Student: How does a binder grip a site made of exposed strand edges and greasy side chains, ringed by arginines? The target is a bacterial Zn-ribbon domain-containing OB-fold protein.

Target: MIPIRYLYRIEIGPGRARRQATNGRAFGVDYGHVQEGPMTNIPAAAGSAAKLKPLRPGMFNLPAQADMPVRLLGNRCRACGEPFFPKRHYCAACTSGDLEDTGFSETGKIDTFTVVRQQPPGGAIAPPYAIVRVKLDDGPTVQTIATNCDPEKLKIGDRVQLIAHRVMDDEAGATVVSFMAQPVKQG

Starting minibinder: QTFDFERKEDESTRDFVKRVGRRFGLEMAPAEDASDEDLFEHLRQLLFFVYAGFDPDYRVVVDYRRQ

The predicted pose of the binder on its target:
């Protein structure tokens, strides 16, 4: 009988990463499930000085300005109550097809985090930074980057708010934003 | 470039995943009650996110199996 061993193989380098579906995982963000609809320039709301567009469409309500709070756009199974982000066609928990579209809470708690110390080639965020898993108050656990904070001071259970934070500018001068987590200021 | 890692005989899956993560600059703090599958998938998702999350031109392939 051959003993069970774990082999973990990692291949990295220049070139487009192949998407790989994540089966049965509880995490709320899975880039393999994001609809690859047009990466269109979504016009910023009237009154904005800078044009904003999302890194990936349909993930959150696009605010008029960067660093404003956002709600993630997902759905919730009406049969069992399980929330999903991104949206699913069927509930992964109970297989029902009866899901209600919803925008989840802007706030949540850090469930786990990982501090990143190596920057990949072409990476938009300079280390060190923290990748956080945030349990949204009324929604799923989602994964993003902690911003506007000292990553060395994060603790499990810290309250955070999701904001639209700048990732890059595109060639037309629009500010490309994605949702990121920042500490909640205590009132 | 390809990296292969094997869990040591006396190494927990939690320590193994943390050791692999550290090779790539990741200081993981996984949940204490995470299953082995959750730990491997968590690391896989972190590596994918770090290298390909904001750069669609960067290639990352992560595969793990029990032997």
């Amino acid at each position: 009988m051959i003993p069970i061993r774990y082999l973990y193989r990692i291949e990295i380098g220049p070139g487009r990463a192949r998407r790989q579906a994540t089966n049965g995982r509880a995490f709320g963000v899975d880039y393999g499930h994001v609809q690859e609809g047009p990466m269109t320039n979504i016009p910023a709301a009237a009154g904005s000085a800078a044009k904003l567009k999302p890194l990936r469409p349909g993930m959150f309500n696009l605010p008029a300005q960067a660093d404003m709070p956002v709600r993630l756009l997902g759905n919730r199974c009406r049969a069992c109550g399980e929330p999903f982000f991104p949206k699913r066609h069927y509930c992964a928990a109970c297989t029902s097809g009866d899901l209600e579209d919803t925008g989840f809470s802007e706030t949540g708690k850090i469930d786990t985090f990982t501090v990143v110390r190596q920057q990949p080639p072409g990476g938009a965020i300079a280390p060190p930074y923290a990748i956080v898993r945030v349990k949204l108050d009324d929604g799923p656990t989602v994964q993003t980057i902690a911003t506007n904070c000292d990553p060395e001071k994060l603790k499990i259970g810290d309250r955070v708010q999701l904001i639209a934070h700048r990732v890059m500018d595109d060639e037309a001068g629009a500010t490309v934003v994605s949702f990121m987590a920042q500490p909640v200021k205590q009132g | 470039q390809t990296f292969d890692f094997e869990r040591k005989e006396d190494e927990s899956t939690r320590d193994f995943v943390k050791r692999v993560g550290r090779r790539f600059g990741l200081e993981m703090a996984p949940a204490e009650d995470a299953s082995d599958e959750d730990l491997f998938e968590h690391l896989r998702q972190l590596l994918f996110f770090v290298y390909a999350g904001f750069d669609p031109d960067y290639r990352v392939v992560v595969d793990y199996r029990r032997q």

Tutor: Strand edges need backbone hydrogen bonds, and greasy surfaces need cover. The binder's first and third strands flank the target stretch from R5 to G13, its second strand pairs with target F113 and V115, and its second helix covers target I131 and I145. All structures and outcomes here are computed predictions, untested by experiment.

Student: What about F24L+F49V+V62Q? Binder F24 touches target I10 and I12, F49 touches target Y31, I131 and I145, and V62 meets target Y8.

Tutor: Predicted affinity is about the same, so the start remains the working design. The variant's pose is too uncertain to interpret.

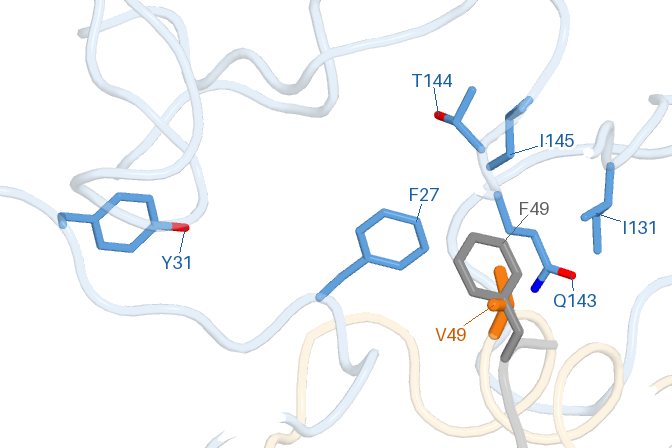
F49V near target Y31, I131 and I145, with the old side chain gray, the new one orange and target residues blue. Throughout, dashed lines are the polar contacts of just the one model drawn; only those that persist from model to model count as bonds in the text.

Student: And Y64R, where the third strand's tyrosine rests on target Y8?

Tutor: It is predicted to bind more tightly and becomes the working design. The arginine lies against both target Y6 and Y8, plausibly because its flat, charged tip suits aromatic rings.

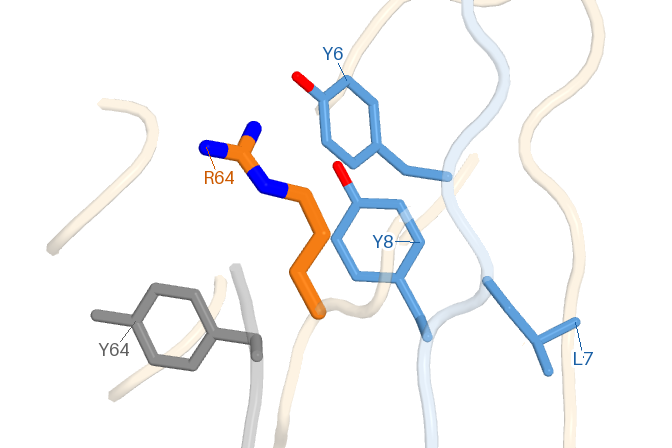
Y64R beside target Y6, L7 and Y8.

Student: What does R7Q+R59E do? Binder R7 now only grazes target Y6 and Y8, while R59 pairs with target G13 and touches G15 and R18.

Tutor: Predicted affinity rises, and both mutations stay. Binder Q7 hydrogen-bonds with target R5 and Y6, and E59 forms a salt bridge with target R19. Shedding positive charge near target arginines may help, though neither mutation is isolated.

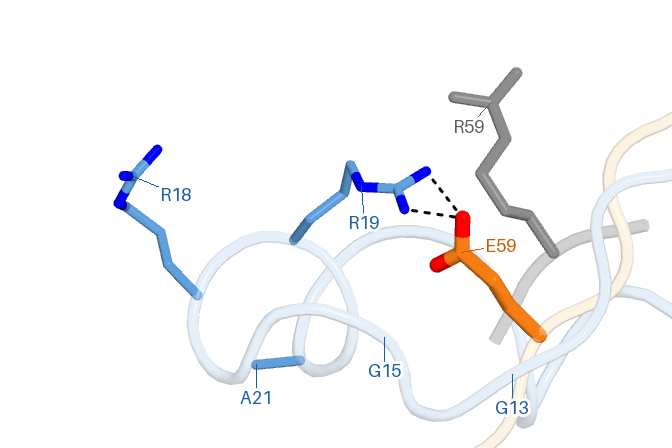
R59E near target G13, G15, R18 and R19.

Student: Next is E6P+A29H+H42F. Binder E6 bridges to target R5 and touches L7, A29 hardly reaches target F113, and H42 meets target R133.

Tutor: This ranks better and is carried forward. Binder P6 contacts target I4 and L7, H29 pairs with and leans on target F113, and F42 spans target T112 and R133. Together, the added contacts may outweigh the lost salt bridge.

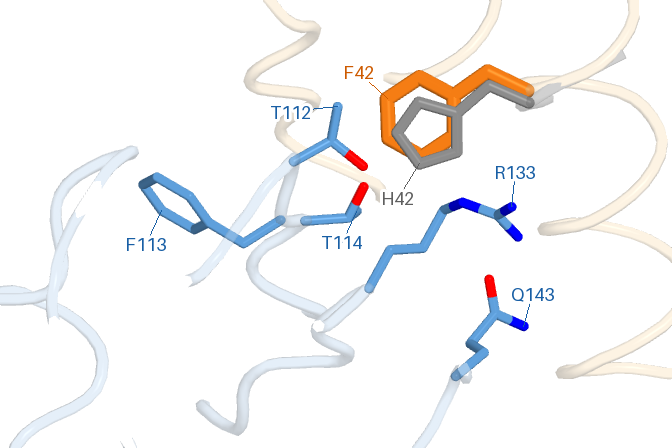
H42F near target T112 and R133.

Student: How about V20I+F40I+E59L? Binder V20 skims target I10, F40 touches target Y8, and E59 contacts target G13 and G15.

Tutor: Predicted binding hardly moves, so the working design stands. The replacements keep those contacts. Binder E59's salt bridge is already absent before this change, suggesting that the acid is dispensable.

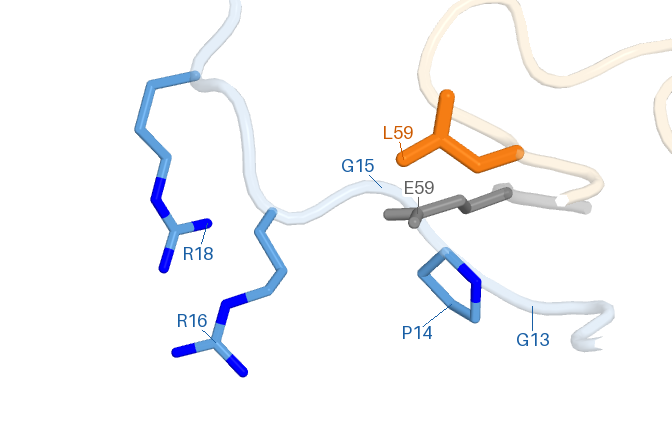
E59L beside target G13 and G15.

Student: And L46K, where the second helix presses on target T114 and I131?

Tutor: It is predicted to bind far more weakly and is dropped. Lysine keeps both contacts and adds a hydrogen bond to target Q143, which probably cannot repay burying a charge.

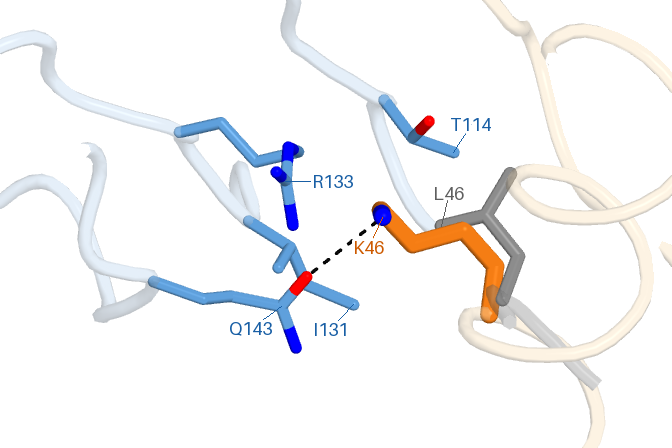
L46K among target T114, I131 and Q143.

Student: What of H29W? That second-strand histidine pairs with target F113 and rests against it.

Tutor: Predicted affinity falls sharply, so histidine stays. Tryptophan makes the same contacts, leaving the loss unexplained; its bulk may be awkward here.

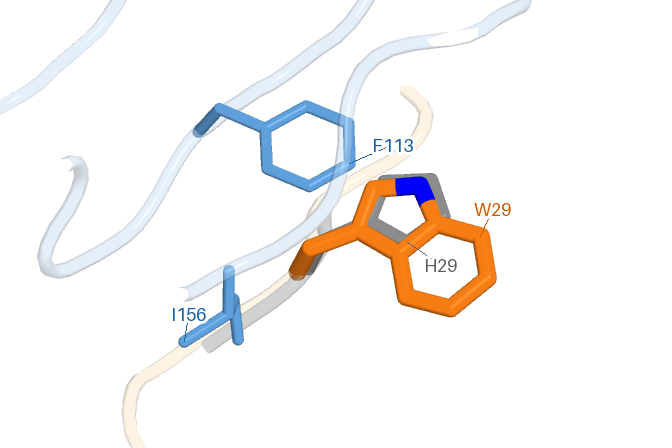
H29W near target F113 and I156.

Student: Then Q7F? Binder Q7 makes backbone bonds with target R5 and Y6, and a hydrogen bond with target Y8.

Tutor: It ranks about level and is not adopted. Phenylalanine only brushes those residues, so the glutamine's bonds appear replaceable.

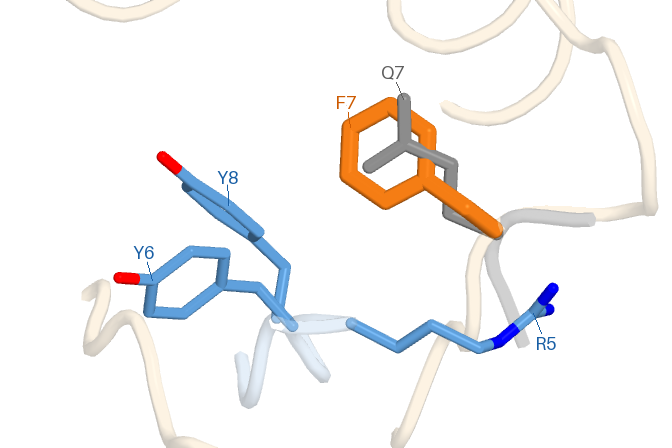
Q7F near target R5, Y6 and Y8.

Student: What happens with K8Y+A34L+F48D? Binder K8 touches target I2, while A34 and F48 have no lasting target contact.

Tutor: The set is computed to be favorable and joins the working design. Binder Y8 covers target I2 and I4, L34 grazes target T112, and D48 has no stable partner in this pose. Broader hydrophobic cover could explain the gain, but the credit cannot be divided.

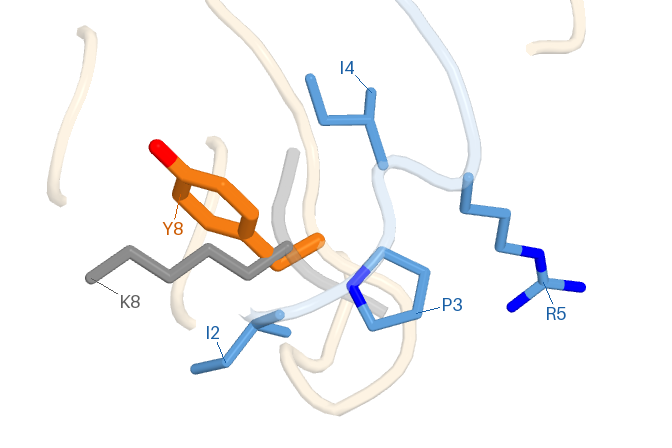
K8Y beside target I2 and I4.

Student: Consider M28W+D55P+E59L. Binder M28 skims target F113 and T114, D55 has no regular contact, and E59 meets target G13 and G15.

Tutor: This ranks far worse and is discarded. Binder W28 rests on target T114, P55 grazes target G123 and A124, and L59 keeps only the backbone bond. E59L appeared in an earlier neutral variant, so tryptophan's bulk or proline's rigidity is more suspect.

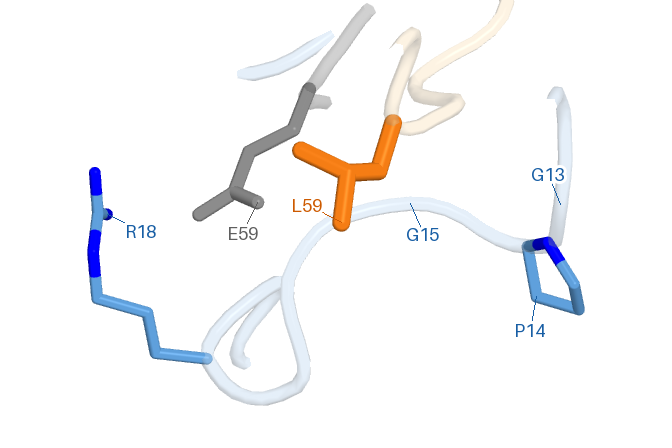
E59L near target G13, G15 and R18.

Student: And L34N+R66G? Both are in binder loops: L34 grazes target T112, and R66 hydrogen-bonds to and touches target Y6.

Tutor: Predicted affinity is essentially unchanged, and neither is kept. Asparagine still grazes target T112, while glycine loses target Y6, suggesting that these peripheral contacts matter little.

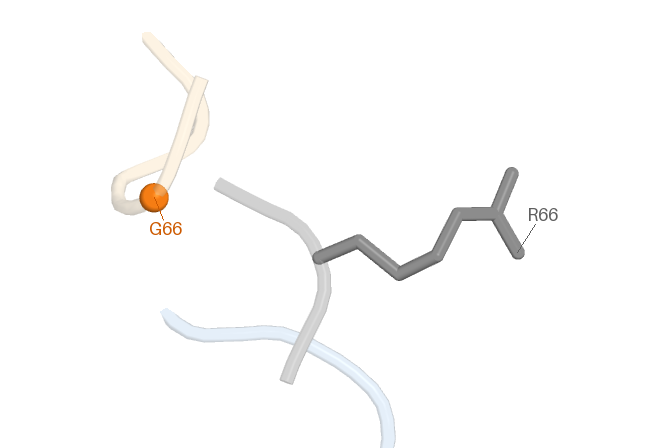
R66G, with no target residue near enough to draw.

Student: What about Y51F, where the second helix touches target I12 and P120?

Tutor: The mutation is predicted to strengthen binding and is adopted. The ring keeps target I12 and now meets target P121 instead of P120. These nonpolar neighbors probably offer a hydroxyl little in return for losing water.

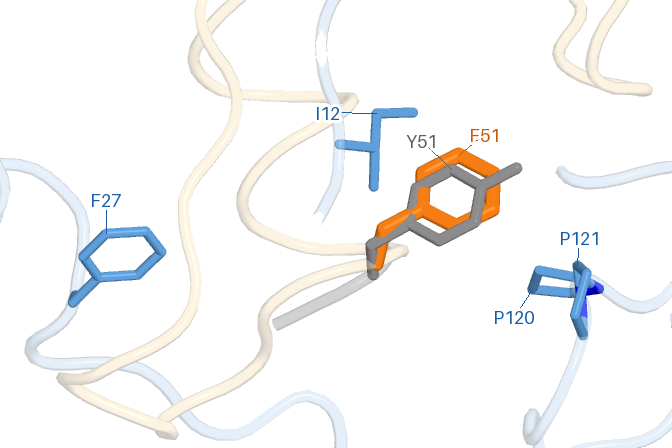
Y51F among target I12, P120 and P121.

Student: And V20P, in the first helix, where valine scarcely reaches target I10?

Tutor: It is computed to be unfavorable, so valine remains. Proline makes the same faint contact. It lacks a backbone hydrogen-bond donor and likely disturbs the helix, which isoleucine would not.

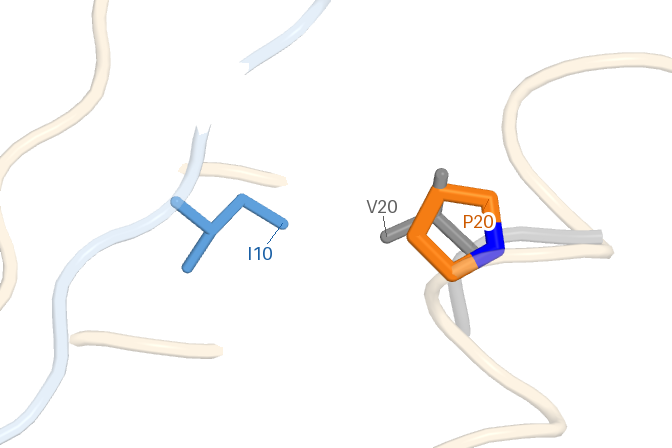
V20P near target I10.

Student: How does L26M+Q45V+F49I fare? Binder L26 covers target T114 and V116, Q45 hydrogen-bonds to target Q143, and F49 spans target I131, Q143, T144 and I145.

Tutor: Predicted affinity drops steeply, and the set is rejected. Binder M26 keeps its contacts, V45 touches target F27 and Q143 without the bond, and I49 reaches only target I131 and I145. Lost cover and bonding may contribute, although F49V was part of a neutral variant with an uncertain pose.

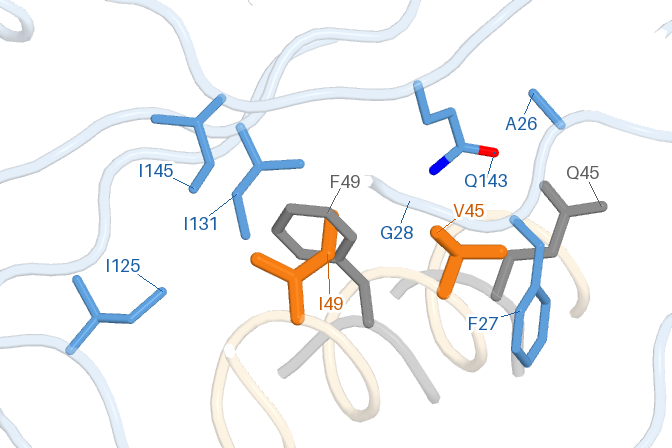
F49I and Q45V near target F27, I131, Q143 and I145.

Student: What about Q45V+R65L? Binder Q45 has that bond to target Q143, and R65 pairs with target L7, close to the like charge of target R9.

Tutor: It is predicted to bind more weakly and is set aside. Binder V45 loses the bond, and L65 leaves target L7 for R133. Those losses may outweigh any relief from repulsion.

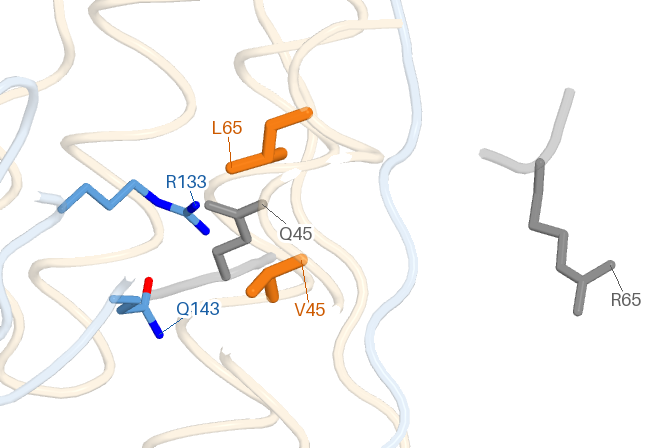
R65L and Q45V with target R133 and Q143.

Student: And E27D+D63T+R65L? Binder E27 pairs with target V115 and bridges to R117. Binder D63 and R65 pair with target R9 and L7, near the like charges of target E11 and R9, respectively.

Tutor: This ranks worse, so the working design holds. The backbone pairing and that salt bridge survive, and the like-charge encounters disappear, so local contacts do not explain it. Elsewhere, as in the previous variant, binder D48 loses a salt bridge it has by now formed with target R19.

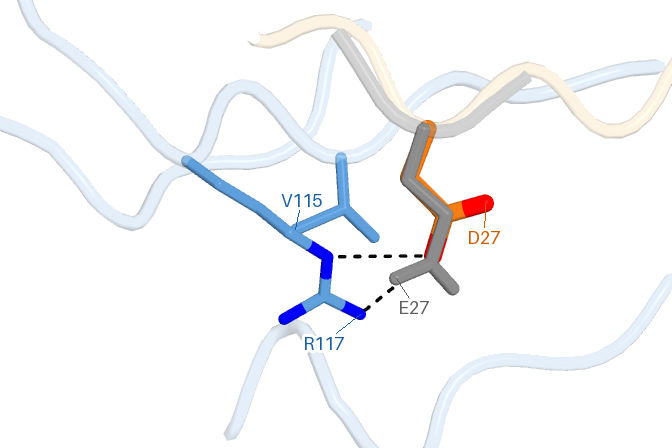
E27D beside target V115 and R117.

Student: Which design comes out best overall?

Tutor: The working design after Y51F, which ranks far better than the start and has a confidently predicted interface. It carries E6P+R7Q+K8Y+A29H+A34L+H42F+F48D+Y51F+R59E+Y64R.

Final sequence: QTFDFPQYEDESTRDFVKRVGRRFGLEMHPAEDLSDEDLFEFLRQLLDFVFAGFDPDYEVVVDRRRQ

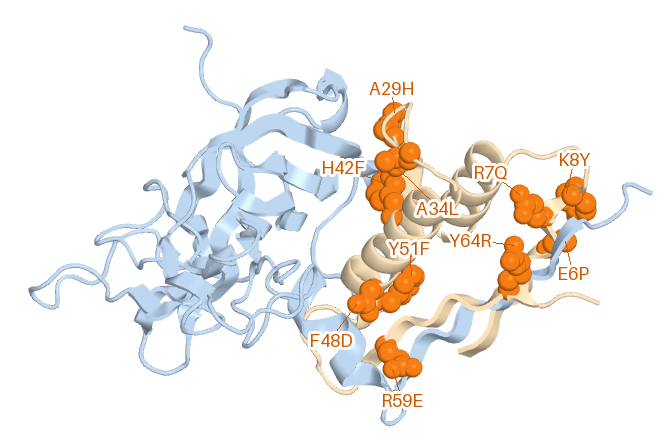
The final complex, with the target pale blue, the binder pale orange and side chains that differ from the start as orange spheres.

Student: So what does this target want from a binder?

Tutor: The predictions favor backbone pairing along both sides of target R5 to G13 and along target F113 to R117, backed by nonpolar cover. On the binder, the clearest preferences are leucine over lysine at 46, phenylalanine over tyrosine at 51, histidine over tryptophan at 29, and arginine at 64 against the target's tyrosines.

With less certainty, since they changed only in groups, the predictions favor aromatic rings at binder 8, 42 and 49, glutamine at 45, and an acid at 48 near target R19. Binder 7, 34, 59 and 66 look more permissive. They disfavor burying a charge against target I131 or putting proline in the first helix, and removing like-charge neighbors is no guarantee of a predicted gain.